The target is an AbiV family abortive infection protein from an unclassified Methyloversatilis.

Target sequence: MPKTNKPSIALTSKLLRRYRDASIDNARELLYEAELLLKHNHYARAYYSSVAAIEEVGTSVQVFDALGRNVRDPDVANRVVLNLGDYARKVTAAVFPWLLIVPGRRDEVMPYISKMIKRQIPKLDAIHTELDGKGPQGPQINTPNYRVTLTDAEIWLGLAKDIYTHAEAYVLFAPTKIRTKAEDEVFAMKSAALAAVTSSPEFWEYYISCMKTGNATFEAAVADYVRAQTSGGSEVRNGYDDEEA

Starting minibinder sequence: MAEKELSDEEIKEAARIMAEFNDRIEEIKRKNGGKIDLEEANEAKDEALRKLMKLGNAKVIHMLFEFYAPATE

Predicted structure:
Amino acid sequence: MPKTNKPSIALTSKLLRRYRDASIDNARELLYEAELLLKHNHYARAYYSSVAAIEEVGTSVQVFDALGRNVRDPDVANRVVLNLGDYARKVTAAVFPWLLIVPGRRDEVMPYISKMIKRQIPKLDAIHTELDGKGPQGPQINTPNYRVTLTDAEIWLGLAKDIYTHAEAYVLFAPTKIRTKAEDEVFAMKSAALAAVTSSPEFWEYYISCMKTGNATFEAAVADYVRAQTSGGSEVRNGYDDEEA
Amino acid sequence: MAEKELSDEEIKEAARIMAEFNDRIEEIKRKNGGKIDLEEANEAKDEALRKLMKLGNAKVIHMLFEFYAPATE
């Protein structure tokens, strides 16, 4: 689509702080409710509330990141809103604070995050009955409690609690990371333009070497790499790896 | 945040993992008419993440997550 003619949502720091707080508070409420539901053997509903809590955590983390961005720029604001509607990005954002602190638990967390992204148990299946015309013995009724086991509910509640605890500390107490104009331009960059940079093996060696000598973000590394290529006169070989396929 | 510093050998390994991940994403797009299949993309991300976690450096993990979102656009 061309750059939209639709009105962008007017984002302000005050609105974003309210959203950050409201979403993390709602995640806490959902976890409290999930615990009560699990205690009373409503495990399909406990599962639903646990997954919903993880999504609310993801929203809060994405909004926290946006506090450091120039959301007066329509391209930046539109990317923030787009990302808030993307389930995979929301789940990734939710686990990010945990991955910063507890590297030894990552093998436990990632299989469940992959399952969430694939929606192995869709949230609606934890809420609604369904007439299934394809049962092995003819039509049958699928219920939430048939689809969602106690073990599913316990695992997801535990995961959601761990995600929430690390994310709450992060969004409430970590310093806001202020992004530069160049970083925001990369954040709003279209996929094809970014792929031209990330196709270069030289870019990856550059970026990771920057991390050895300092604290480069991905966005800063892209911006610096492109600037260095323009200033140095070096040709960027963006299609190089594609020719080998 | 306290984290293990990467040796030169580990930097080259991380770069290889990221280049492989990028190549896998571009292949998925090429096979699907320029569109990303999120299931395949997530499998590629999980594989890259498992390899990067062996390095014990949280910054390379953050790098993968920062790249994953724009890579799958």

Every structure and binding outcome here comes from computation rather than experiment.

Introducing leucine in place of Ile11 and tryptophan in place of Met18 into the binder sharply lowers its predicted affinity. In the parent sequence, both sit on the first helix, Ile11 against the target's Ile208 and Met18 against its Trp204. The variant yields no reliable complex. Tryptophan may be too bulky, but either mutation could be responsible.

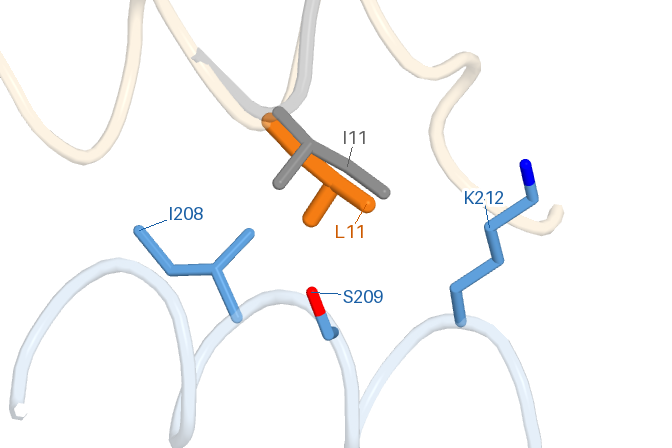
Leucine (orange) in place of Ile11 (gray), laid onto the parent's pose near target Ile208, Ser209 and Lys212 (blue). These views use one predicted model apiece and draw its polar contacts as dashes; the description keeps to bonds found in a majority of the models.

The form with serine in place of both Asn22 and Ala58 is predicted to grip the target much more tightly. Ser22 keeps asparagine's hydrogen bond and packing with target Thr198, using a shorter side chain. On the third helix, Ser58 settles against target Arg106, which alanine only grazes. Either could supply the gain, and both enter the parent sequence.

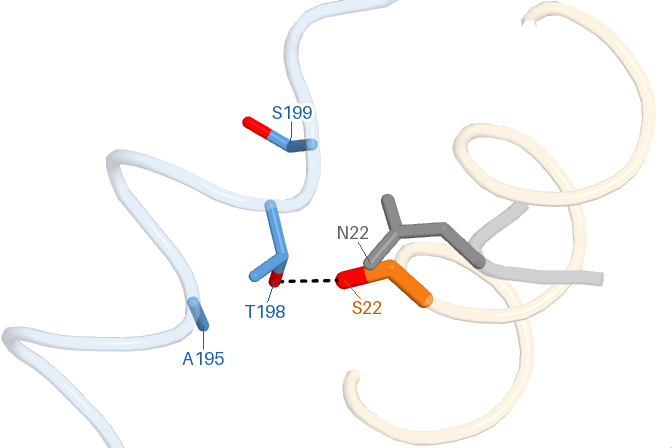
Serine in place of Asn22, near target Ala195, Thr198 and Ser199.

Relative to this new parent, glycine in place of Met18 with aspartate in place of Glu73 greatly weakens the modelled association. No dependable pose emerges. Glycine removes the side chain that meets target Trp204 and tends to destabilize helices, while aspartate shortens the acid that reaches target Arg79 and Arg89.

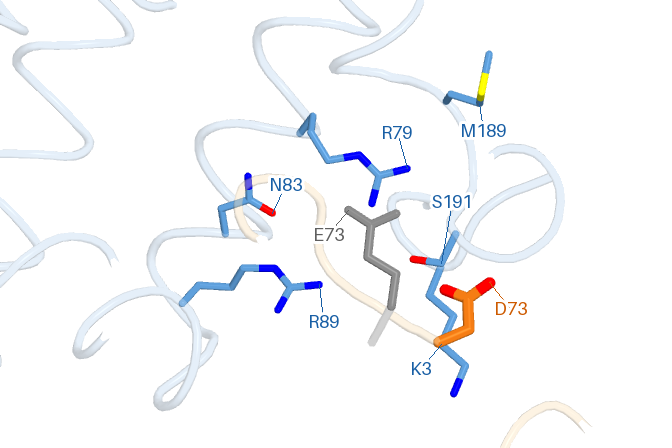
Aspartate in place of Glu73, near target Arg79, Asn83 and Arg89.

The variant with serine in place of Glu73 is predicted to be roughly affinity-neutral, and the parent stays. Both salt bridges from the binder's tail disappear, leaving serine just brushing Arg89, while binder Ile61 gains contact with target Arg106. Those bridges seem dispensable, which points suspicion at Gly18 in the previous variant.

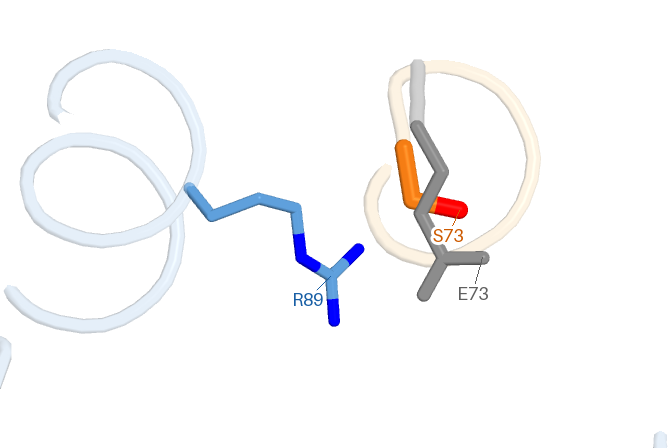
Serine in place of Glu73 beside target Arg89, with the parent laid onto the new pose.

If the binder takes on arginine in place of Met18, its engagement with the target is predicted to be severely impaired. This mutation alone is enough to leave no trustworthy complex. Methionine offers target Trp204 a flexible, nonpolar partner, and a charged group probably fits poorly in that hydrophobic patch.

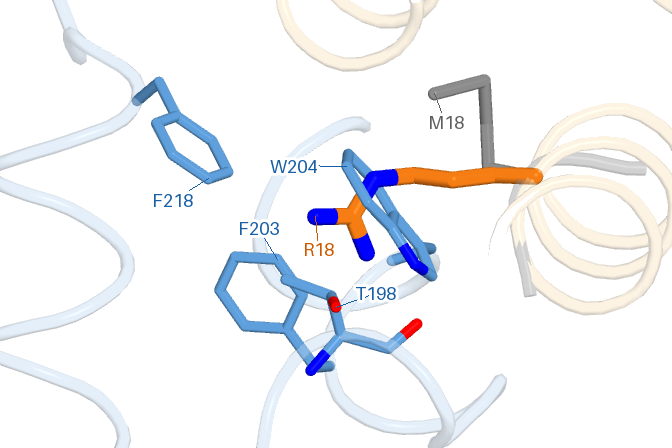
Arginine in place of Met18, laid onto the parent's pose near target Thr198, Phe203, Trp204 and Phe218.

Proline in place of Ala69 leaves the binder's predicted hold tighter, and it joins the parent sequence. Alanine, late in the third helix, packs against target Arg89 and makes a backbone hydrogen bond to it. Proline hardly reaches Arg89, and Glu73 loses its bridge there too, but binder Asn42 and Met53 gain packing with target Ile117 and Asp107. The local contacts don't explain the gain; perhaps a stiffer backbone seats the binder better.

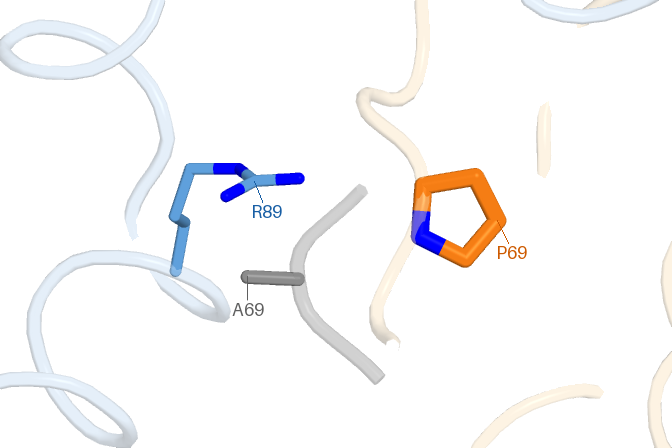
Proline in place of Ala69 beside target Arg89, with the parent laid onto the new pose.

Introducing glutamate in place of Ala2 keeps the predicted affinity about where it is. Neither residue makes lasting contact with the target from the binder's opening loop, and the parent is retained.

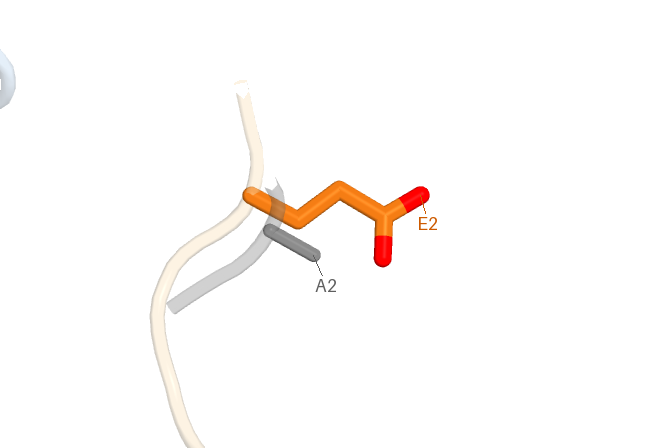
Glutamate in place of Ala2, with no target residue close enough to draw.

The form with leucine in place of both Lys29 and Glu66, plus tyrosine in place of Ala71, is expected to grip far less tightly. In the parent, Lys29 hydrogen-bonds to target Ser191, Glu66 to Tyr207, and the backbone of Ala71 to Asp86. Leucine cannot replace those side-chain bonds, which may be why no convincing pose appears, though the three effects can't be separated.

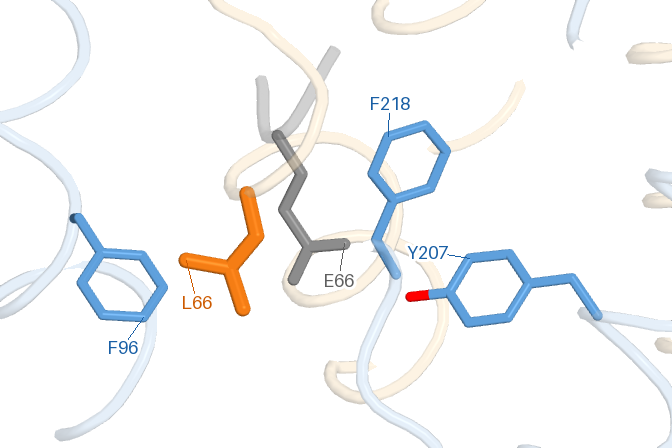
Leucine in place of Glu66, near target Phe96, Tyr207 and Phe218.

Relative to the parent, histidine in place of Ser22 with serine in place of Tyr68 weakens the computed association. Histidine touches target Thr198 and Trp204 but loses serine's hydrogen bond, and binder Phe67 comes away from Thr198. Ser68 trades tyrosine's packing on target Ala88 for a hydrogen bond to Thr92. Crowding at 22 and lost bulk at 68 are both plausible causes.

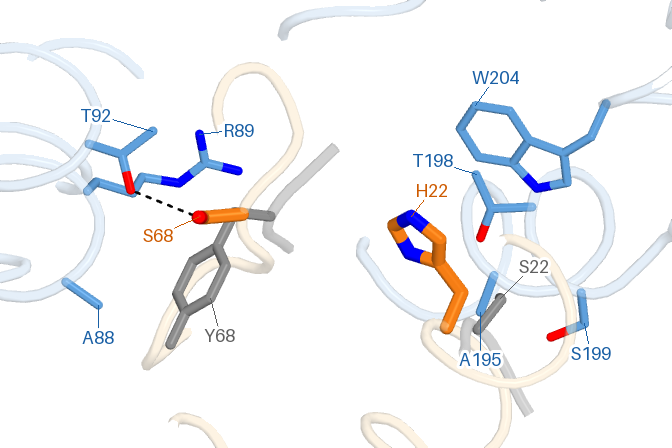
Histidine in place of Ser22 and serine in place of Tyr68, near target Ala88, Arg89, Thr92, Thr198 and Trp204.

The variant with leucine in place of Glu5 and glutamine in place of Lys12 is predicted to be strongly affinity-reducing. The original residues only skim target Lys212 and Glu205, and their replacements make no stable contact. Yet the binder shifts, and its first helix loses contacts with target Ser191, Ser199 and Pro201. Possibly the complementary charges help align that helix.

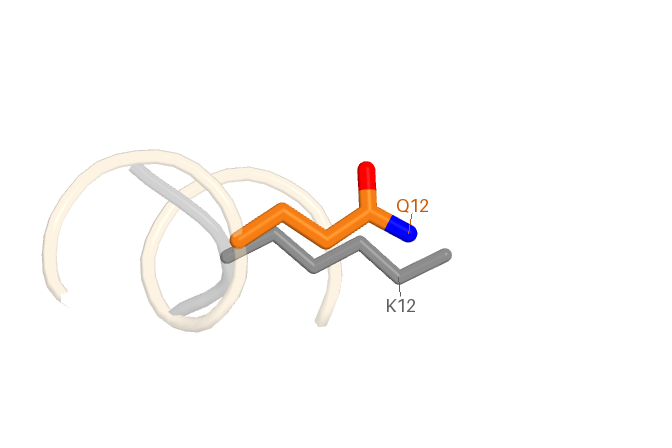
Glutamine in place of Lys12, with the parent laid onto the new pose and no target residue close enough to draw.

If the binder takes on methionine in place of Phe65, its predicted engagement is impaired. From the third helix, phenylalanine spans target Thr92, Leu99, Met110 and Ile113, whereas methionine holds on to none of them. Being hydrophobic is apparently not enough; this surface seems to need a broad, rigid ring.

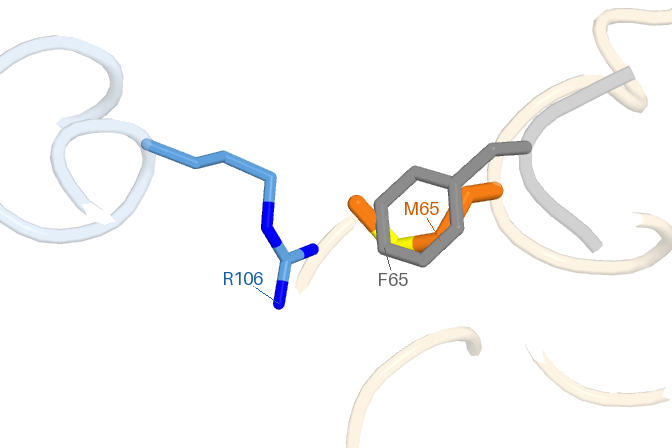
Methionine in place of Phe65 near target Arg106, with the parent laid onto the new pose.

Phenylalanine in place of Lys45, tryptophan in place of His62 and isoleucine in place of Pro70 together leave the modelled hold much tighter. On the second helix, Phe45 extends lysine's contact with target Ile117 to Ser114 and Lys118. Trp62 keeps histidine's partners, Phe96 and Leu99, and adds Thr92. Ile70 meets target Phe218, whereas proline only skirts Arg79, Asp86 and Arg89. Broader nonpolar coverage probably helps, though no single mutation can be credited. All three enter the parent sequence.

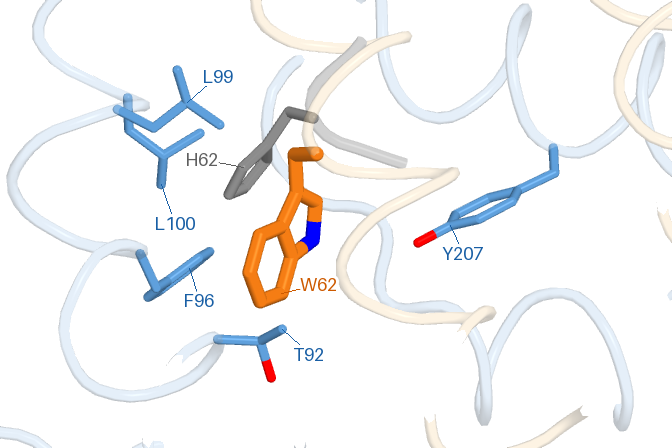
Tryptophan in place of His62, near target Thr92, Phe96, Leu99 and Tyr207.

Introducing aspartate in place of Met18, tyrosine in place of Asn42 and phenylalanine in place of Pro69 lowers the predicted affinity drastically, with no credible complex. In the parent, Asn42 bonds to the backbone of target Lys118, and Pro69 now nestles against Ala88, Arg89 and Thr92. The new rings may crowd those sites, but a charge facing Trp204 is again a likely culprit.

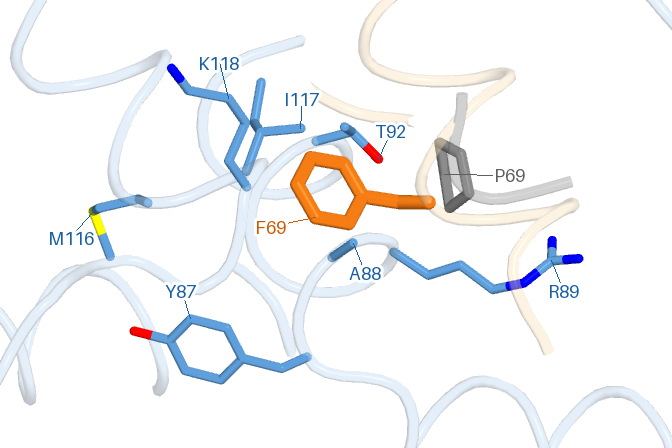
Phenylalanine in place of Pro69, laid onto the parent's pose near target Ala88, Arg89 and Thr92.

The form with arginine in place of Phe45 is predicted to grip less tightly. Arginine hydrogen-bonds to target Ser114 but gives up the ring's packing on Ser114, Ile117 and Lys118, and it brings a positive charge near that lysine. New hydrogen bonds elsewhere apparently don't compensate, which suggests Phe45 contributes in its own right.

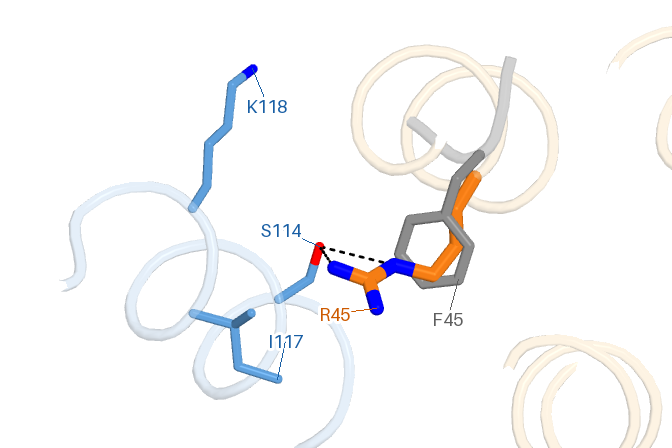
Arginine in place of Phe45, near target Ser114, Ile117 and Lys118.

Relative to the parent, glutamine in place of Asp23 with tyrosine in place of Phe65 hardly alters the computed association. Gln23 still bonds to target Ser199, now through that residue's backbone. Tyr65 keeps packing on Met110, Ile113 and Ile117 and adds hydrogen bonds, including one to Ser114, but loses Val95 and Leu99. The trade looks even, and the parent stands.

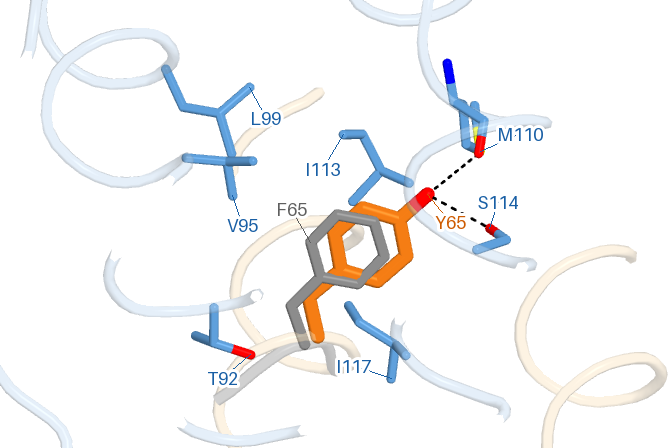
Tyrosine in place of Phe65, near target Val95, Leu99, Met110, Ile113, Ser114 and Ile117.

The variant with glutamine in place of Ala19 and leucine in place of Ser22 is predicted to reduce affinity greatly. Gln19 rests on target Pro201 as alanine does. Leu22 touches Trp204 but forfeits serine's hydrogen bonds to Thr198, and binder Asp23 and Glu26 lose hold of target Ser199 and Ala195. The larger side chains may be propping the first helix away.

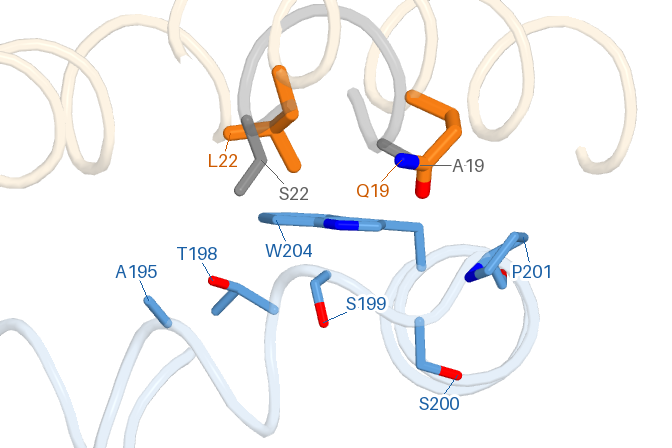
Glutamine in place of Ala19 and leucine in place of Ser22, near target Thr198, Ser199, Pro201 and Trp204.

The best design, predicted to bind far better than the starting one, carries Ser22, Phe45, Ser58, Trp62, Pro69 and Ile70.

Final sequence: MAEKELSDEEIKEAARIMAEFSDRIEEIKRKNGGKIDLEEANEAFDEALRKLMKLGNSKVIWMLFEFYPIATE

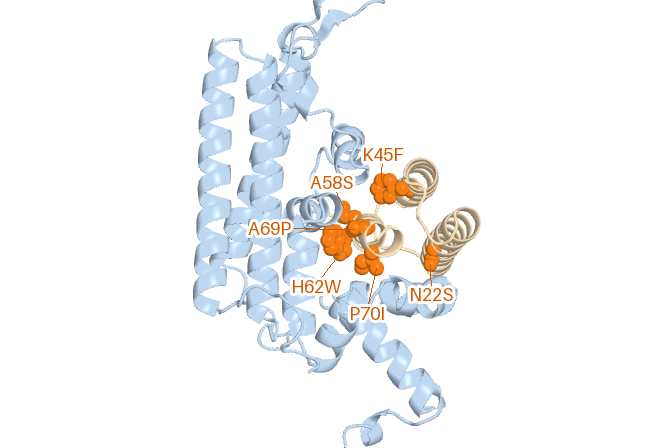
The final complex, with the target pale blue, the binder pale orange and the mutated side chains as orange spheres.

So what does this target want? The predictions favor a broad hydrophobic interface: methionine at binder position 18 against target Trp204, an aromatic ring at 65 over Met110 and Ile113, and phenylalanine at 45 over Ile117. Met63 and Phe67, never varied, also pack around Trp204. Proline is favored at 69. With support only from combined mutations, so are tryptophan at 62 against Phe96 and Leu99, isoleucine at 70 against Phe218, and small polar residues at 22 and 58, facing Thr198 and Arg106.

The predictions argue against charge at 18, arginine at 45 and methionine at 65. More tentatively, they discourage bulk at 19 and 22, and removing the charges at 5, 12, 29 and 66. The binder's two ends, at positions 2 and 73, appear more forgiving.